Researcher: The target is a DUF1844 domain-containing protein from Deltaproteobacteria, or possibly one domain of it: MDQKSETNSINFETFVLSLATATFVALGEIENPVSKKKESNLEAAKQNIDILELLVQKTKSNLSEREDKLIQDVLYETRLRYVEKQKQ

The starting binder is an antibody Fv: VH: QVQLVQSGAEVKKPGSSVKVSCKASGGTINDLLFSWVRQAPGQGLEWMGWIVPEFDRVNYAQKFQGRVIITADESSNTAYMELNSLKSEDTAVYYCAKRVYDDDDDDDSGSGEYKIIWGQGTMVTVSS VL: DIVLTQTPLSLPVSLGDQASISCRSSQSDQLLEILIYFHWYLQKPGQSPKLLIYKVSNRASGVPDRFSGSGSGTDFTLKISRVEAEDLGVYFCSQFLLTSGTTFGAGTKLELK

A model of the two together, with the target as the first chain:
């Protein structure tokens, strides 16, 4: 069973990007698909960031160079945006 | 409202080092991402590296890896860039810049403004 | 390494002209698009660069509405509907990705004919 498609199927990269998208929605950086408005939910954003941190920890030494670069970019950018949004 | 004020111009000899400071003032905005960019005379902009003082993390452009040290001092609200083993090709204006989110605009948009604030630049001349 | 190719490098205009500046990114990885920030700067002689357009199409505070940005993927455009004297200078596109840092285009000098 050689089912691991590089496109459109779920894999580590698309999973991380779905979390990133949900996090940016929660940070108010992308429109909420239901309300059609940019809205902040910092508690949801923090939870998604915590999930990303857990993934980094659990996948340590088990990611390709490309996968590691992607999740690191996502984690740090979402963390930076989270702290920026906490400021008034 | 937020301002970045850099240290003054410097004249250096080849082989020496320079340390440029960038002090943030004004506002209540936390300084999360500082970047250093240089511009040689008549040339374009060249990114050198960034620091996130909150996370104690730095990232250097490959061209400068091993020669540049970027640091921040929270107590003085100042970022630093030190460039070692100076060559004549390092003659440039050195800028600090920071990414900010500024909610204090009272803008009718209802959302914060993404901003990048630049220092005034520091001319570093390397000549023998 | 990412390269931003700006065209033209020099754009002579008369006041009141439309101006259009293109920037093409060598970054083709579609997975990274959500993480990438694309900006335009104006640098006047003897001054620091100033942010004009952030995140492709958003005007920075205080930037007149005669400036507009557009684009997606690898192709981006800055337009000035009616050039004024204060618009003269060098325009840079830039692309930011956290682990790659900032890449700048070579610049486009907007100058009087």
């Amino acid at each position: 069973m050689d089912q691991k498609s590089e496109t459109n199927s779920i894999n580590f990269e698309t999973f991380v990007l779905s979390l990133a998208t949900a996090t940016f929605v929660a940070l108010g950086e992308i429109e909420n698909p239901v309300s059609k408005k940019k809205e902040s939910n910092l508690e949801a954003a923090k939870q998604n960031i915590d999930i990303l941190e857990l993934l980094v920890q659990k996948t340590k030494s088990n990611l390709s160079e490309r996968e590691d670069k992607l999740i690191q970019d996502v984690l740090y950018e979402t963390r930076l945006r989270y702290v920026e949004k906490q400021k008034q | 409202q937020v301002q970045l004020v850099q240290s003054g111009a410097e004249v250096k000899k080849p082989g020496s080092s320079v340390k440029v400071s960038c002090k943030a003032s004004g506002g209540t905005i936390n300084d999360l991402l500082f970047s250093w960019v240089r511009q040689a005379p008549g040339q374009g902009l060249e990114w050198m590296g960034w620091i996130v003082p909150e996370f104690d993390r730095v990232n250097y452009a490959q061209k400068f890896q091993g020669r540049v040290i970027i640091t921040a001092d929270e107590s003085s609200n100042t970022a630093y860039m030190e460039l070692n083993s100076l060559k004549s090709e390092d003659t440039a204006v050195y800028y600090c810049a920071k990414r900010v989110y500024d909610d204090d605009d009272d803008d009718d948009s209802g959302s914060g403004e993404y901003k990048i604030i630049w220092g005034q630049g520091t001319m570093v001349t390397v000549s023998s | 390494d990412i390269v931003l190719t700006q065209t033209p490098l020099s754009l002579p205009v008369s006041l009141g002209d439309q101006a259009s500046i293109s920037c093409r990114s060598s970054q083709s990885d579609q997975l990274l698009e959500i993480l990438i920030y694309f900006h335009w700067y104006l640098q006047k002689p003897g001054q620091s660069p100033k942010l004009l357009i952030y995140k492709v199409s958003n005007r920075a505070s205080g930037v007149p509405d005669r400036f507009s940005g557009s684009g997606s993927g690898t192709d981006f455009t800055l337009k000035i509907s009616r050039v004024e004297a204060e618009d003269l200078g060098v325009y840079f596109c830039s692309q930011f990705l956290l682990t790659s840092g900032t890449t700048f285009g070579a610049g486009t000098k907007l100058e009087l004919k």

Where is the site?

Modeller: Mostly on a helical stretch from K69 to K87, with F24 and the loop residues E29 and I30 alongside. Numbering is sequential along each chain; binder residues carry VH or VL, and the rest are the target's. All structures and binding outcomes here are computed predictions, not measurements. Each round is compared with the parent, the best design so far.

Researcher: Should VH Y101D + VL T99L be considered a downgrade?

Modeller: Yes, a large predicted downgrade. In the parent, VH Y101 rests against E84, and VL T99 hydrogen-bonds to K69 and D73. The variant has no reliable pose. Aspartate may repel E84, and leucine lacks threonine's hydroxyl, but the two effects can't be separated.

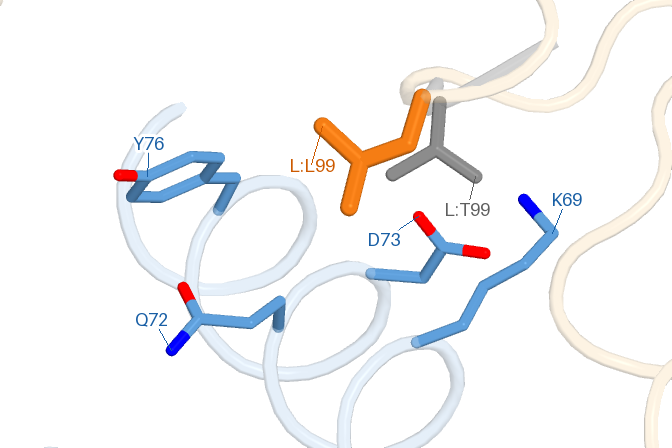
VL T99L near K69, Q72, D73 and Y76, with the old side chain gray, the new one orange and target residues blue. Only one of the repeated predictions is pictured each time, with dashes for its possible hydrogen bonds; a bond that most other predictions lack is treated as absent in the text.

Researcher: Is VH Y101M alone harmful or helpful?

Modeller: Harmful, the prediction suggests. Flexible methionine replaces the ring lying against E84, but with no dependable pose, the contacts can't tell us why it does worse.

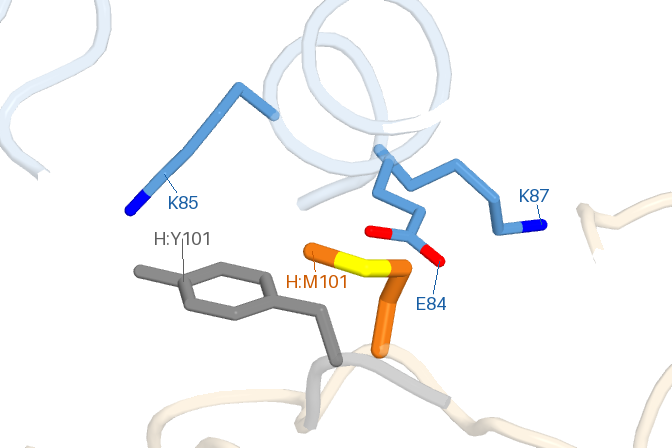
VH Y101M laid onto the parent's pose, near E84, K85 and K87.

Researcher: What does VL D29K do to affinity?

Modeller: It raises predicted affinity, and becomes the parent. Locally that is puzzling, since this CDR-L1 position trades a salt bridge with R66 for a like charge nearby. The benefit may come from elsewhere: VH E54 gains a salt bridge with K87, VH Y101 reaches Q88, and VH Y114 hydrogen-bonds to E29.

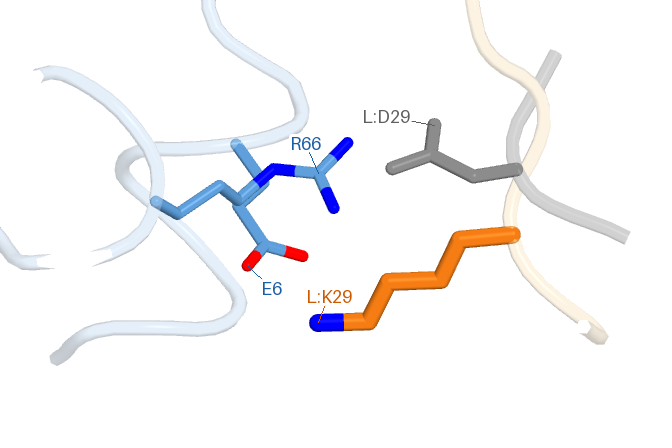
VL D29K with E6 and R66.

Researcher: Weaker or stronger with VH L32R + VL L97F?

Modeller: Much weaker, as modelled. VH L32 in CDR-H1 sits against L80, V83 and E84, and VL L97 in CDR-L3 against D73. No convincing pose remains. A charge on that largely greasy patch could be responsible, as could a bulky ring beside D73.

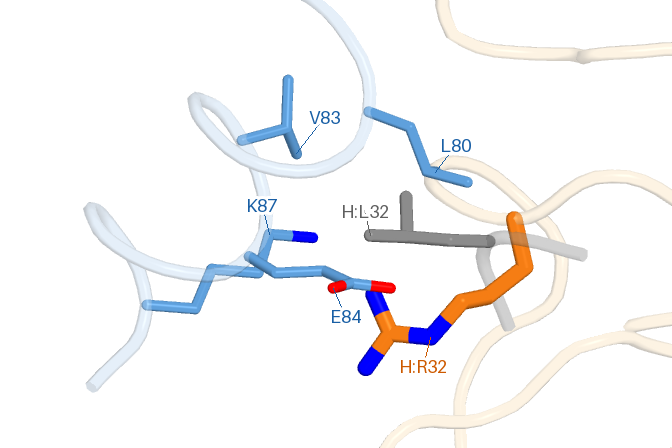
VH L32R with L80, V83, E84 and K87.

Researcher: If the parent acquires VH Y101V + VL T99S, which way would binding move?

Modeller: Upward, by the prediction, and both changes are carried forward. Valine in CDR-H3 keeps tyrosine's contact with E84 but gives up K85 and Q88. Serine still hydrogen-bonds to D73 through side chain and backbone, though it now only rests against K69 and leaves Q72. Elsewhere, VH D31 takes over the K87 salt bridge from VH E54, and VH V52 meets L80. Smaller side chains may let the loops settle better, but neither change can be credited alone.

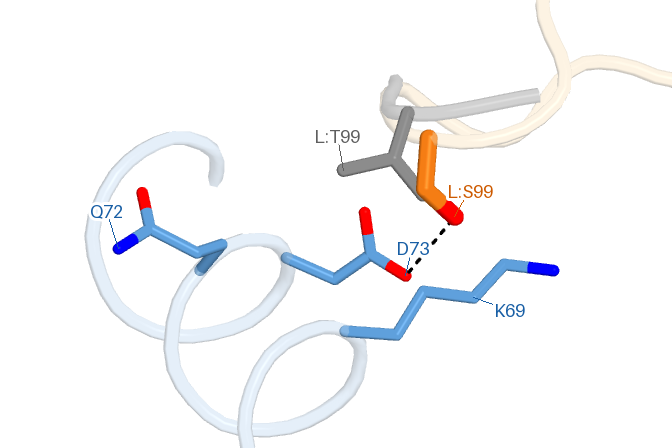
VL T99S with K69, Q72 and D73.

Researcher: Does VL L35R make the binder less effective?

Modeller: Yes, far less in the model. This CDR-L1 leucine nestles among F24, D73, V74 and E77, and with arginine the pose becomes uncertain. Despite the nearby acids, the spot probably needs a nonpolar side chain against F24 and V74.

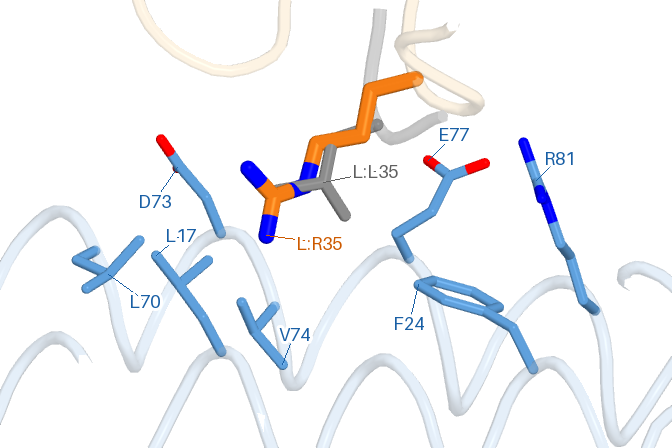
VL L35R with surrounding residues including F24, D73, V74 and E77.

Researcher: Would VL Y37K count as a downgrade?

Modeller: Yes, a steep computed one. Tyrosine lies against E77 and R81 and hydrogen-bonds to both, whereas lysine only grazes E29 and E77. VL I34 also loses its backbone hydrogen bond to R81. A rigid ring with a hydroxyl seems to serve this acid and base pair better than a flexible positive charge.

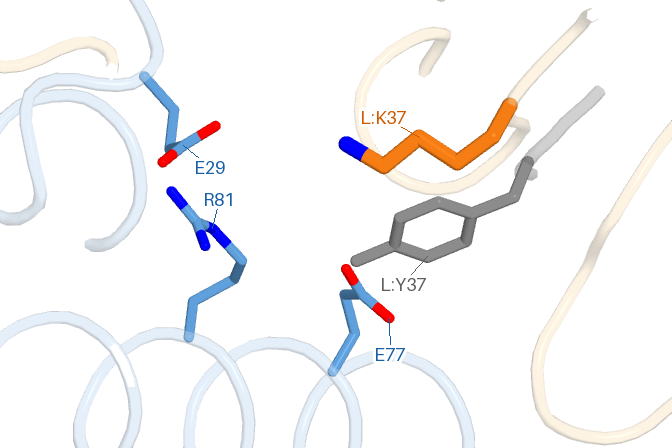
VL Y37K with E29, E77 and R81.

Researcher: Does VH D31A hurt or help?

Modeller: It is predicted to hurt. The CDR-H1 aspartate forms a salt bridge with K87, while alanine makes no lasting contact. Losing that charge pair is the likely cost.

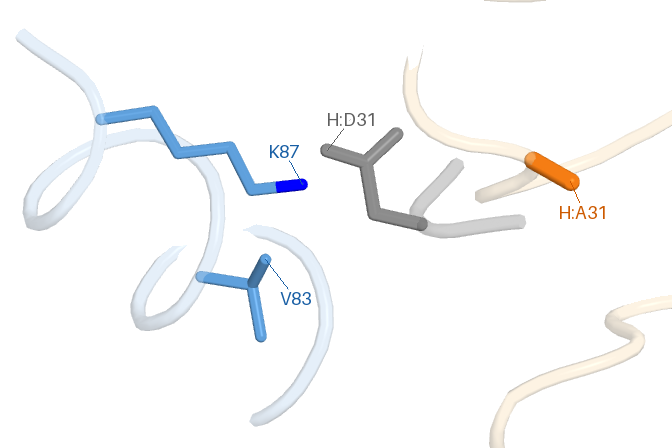
VH D31A with V83 and K87.

Researcher: How does VH S111Y + VL L31N affect affinity?

Modeller: It sharply reduces expected affinity. Serine in CDR-H3 brushes Q88, and tyrosine only skims L27, G28, K38 and K85. Asparagine keeps leucine's contact with L17, though a polar amide is presumably a poorer partner. VL L98 also comes away from E77 and L80. Either change could be responsible.

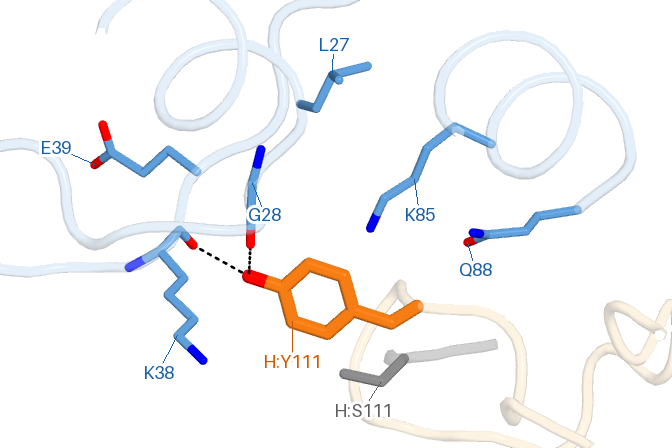
VH S111Y with nearby residues including L27, G28, K38, K85 and Q88.

Researcher: With VH V52R, weaker or stronger?

Modeller: Far weaker, by the prediction. The CDR-H2 valine touches L80; arginine lies against Y76 instead, and the pose shifts. Some new contacts form, but VH F55 leaves Y76 and the VH D31 salt bridge with K87 breaks. A long, charged side chain probably can't fit where valine does.

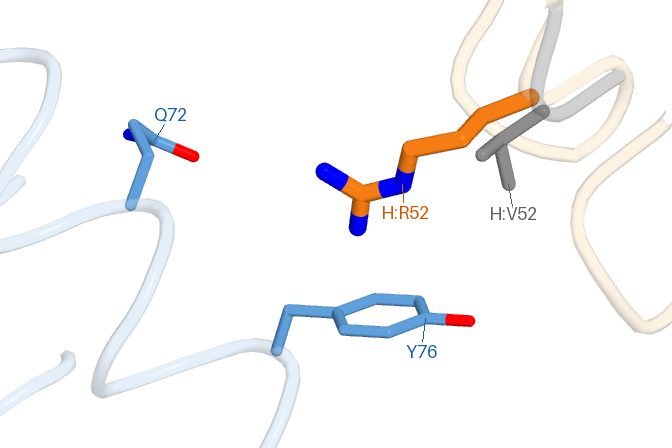
VH V52R near Q72 and Y76, with the parent laid onto the new pose.

Researcher: Suppose the parent gains VL L97P. Where does binding go?

Modeller: A long way down, the model suggests. Leucine leans on D73, and the proline variant finds no trustworthy pose. Proline restricts the backbone and may distort CDR-L3, which also holds VL L98 and VL S99 against the helix.

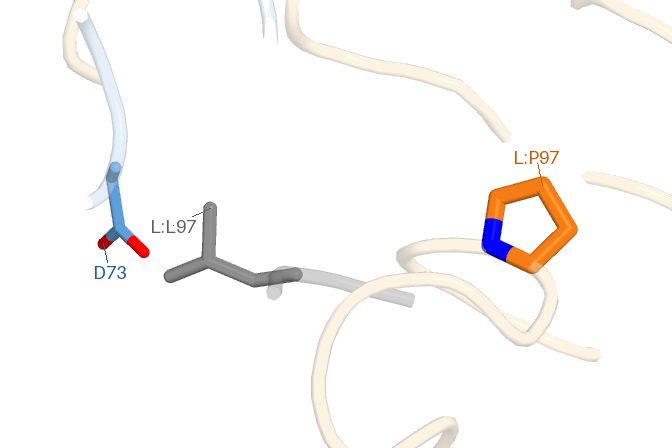
VL L97P laid onto the parent's pose, beside D73.

Researcher: Is the binder less effective with VL L97Q?

Modeller: Yes, less effective as computed. Glutamine replaces leucine's packing on D73 with a hydrogen bond, while VH R99 loses contact with L80 and VH G112 loses a backbone hydrogen bond to Q88. Leucine's shape may matter more here than an added polar bond.

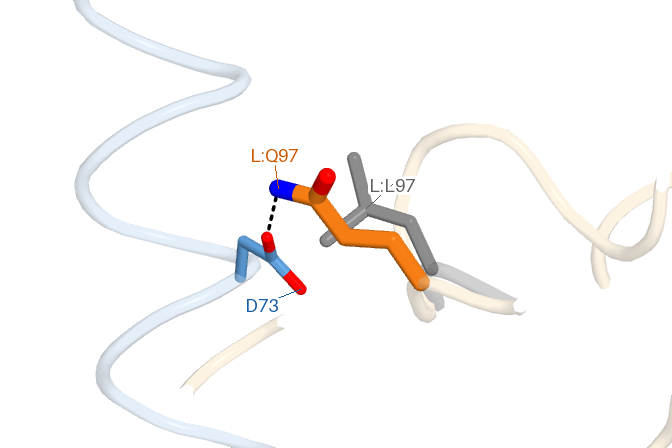
VL L97Q beside D73.

Researcher: Is VH L32I + VH G110D a step down?

Modeller: Yes, a big predicted step down. Leucine covers V83 and E84, but isoleucine holds no consistent contact. Glycine in CDR-H3 brushes Q88, and aspartate only grazes S40, K85 and Q88. Both VH V52 and VL L98 lose L80. Isoleucine's earlier branching may fit poorly, or the loop may need glycine's flexibility; the pair leaves that open.

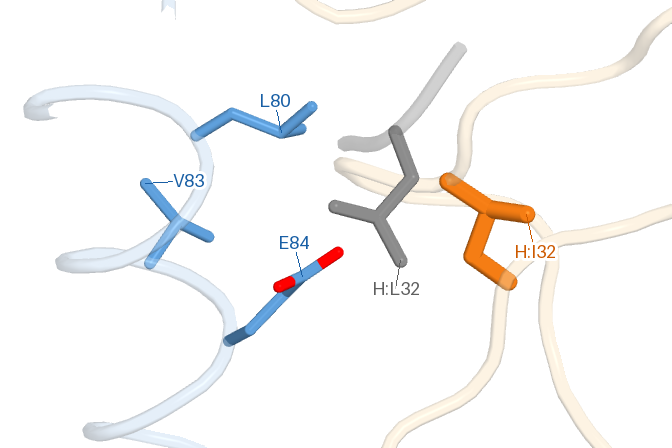
VH L32I with L80, V83 and E84.

Researcher: Harmful or helpful: VL L98K?

Modeller: Very harmful, going by the prediction. This CDR-L3 leucine spans Y76, E77 and L80, and lysine leaves no credible pose. Pairing with E77 might seem possible, but Y76 and L80 likely call for a nonpolar partner.

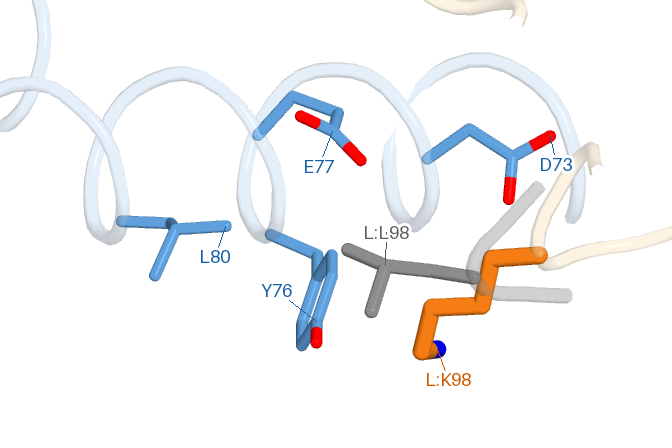
VL L98K with D73, Y76, E77 and L80.

Researcher: What happens to affinity with VH Y114F?

Modeller: Predicted affinity rises, and this becomes the parent. The change removes a hydroxyl in CDR-H3. In the outgoing parent the tyrosine only brushes E84, and phenylalanine does the same, so the contacts don't explain the gain.

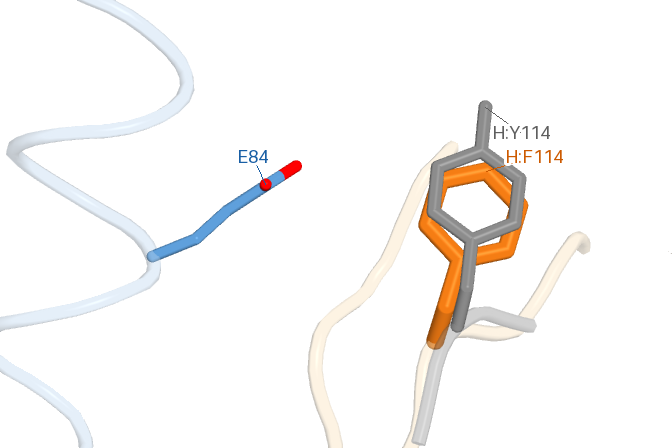
VH Y114F near E84.

Researcher: Is the binder weaker or stronger with VH L33W?

Modeller: Considerably weaker, as modelled. Both side chains hardly reach L80, but their neighbours rearrange. VH L32 loses V83, VH V52 loses L80, and VH R99 loses its salt bridge with E77. New contacts with K87 and V83 apparently don't compensate. Tryptophan's bulk may push the surrounding loops out of place.

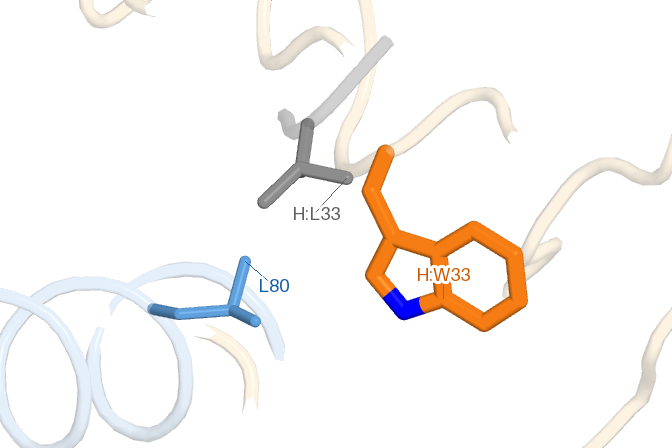
VH L33W near L80.

Researcher: Which design comes out best overall?

Modeller: The one carrying VH Y101V + VH Y114F + VL D29K + VL T99S. It has a confidently modelled interface and is predicted to bind far better than the start: VH: QVQLVQSGAEVKKPGSSVKVSCKASGGTINDLLFSWVRQAPGQGLEWMGWIVPEFDRVNYAQKFQGRVIITADESSNTAYMELNSLKSEDTAVYYCAKRVVDDDDDDDSGSGEFKIIWGQGTMVTVSS VL: DIVLTQTPLSLPVSLGDQASISCRSSQSKQLLEILIYFHWYLQKPGQSPKLLIYKVSNRASGVPDRFSGSGSGTDFTLKISRVEAEDLGVYFCSQFLLSSGTTFGAGTKLELK

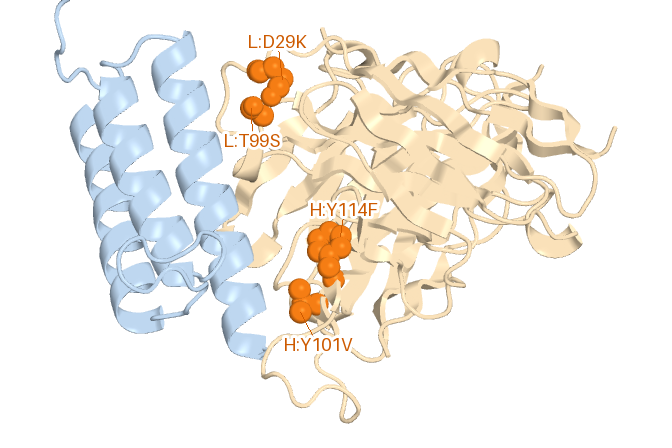
The final complex, with the target pale blue, the binder pale orange and side chains that differ from the start as orange spheres.

Researcher: So what does this target want from a binder?

Modeller: The predictions favor nonpolar side chains of moderate size along the helix: VL L35 against F24 and V74, VL L98 against Y76 and L80, VH V52 against L80, and VL L97 beside D73. VH L32 on V83 and VL S99, whose hydroxyl bonds to D73, also belong to this interface, though they are only changed in pairs.

Among polar contacts, the predictions favor tyrosine at VL 37 for E77 and R81, and an acid at VH 31 for K87. VH R99 pairs with E77 and E84, but is never varied. At the margins, lysine at VL 29 and phenylalanine at VH 114 are favored for less clear reasons, as is valine at VH 101 together with serine at VL 99.

The predictions argue against long, positively charged side chains at the packing positions, even beside target acids, and against tryptophan at VH 33 or proline or glutamine at VL 97.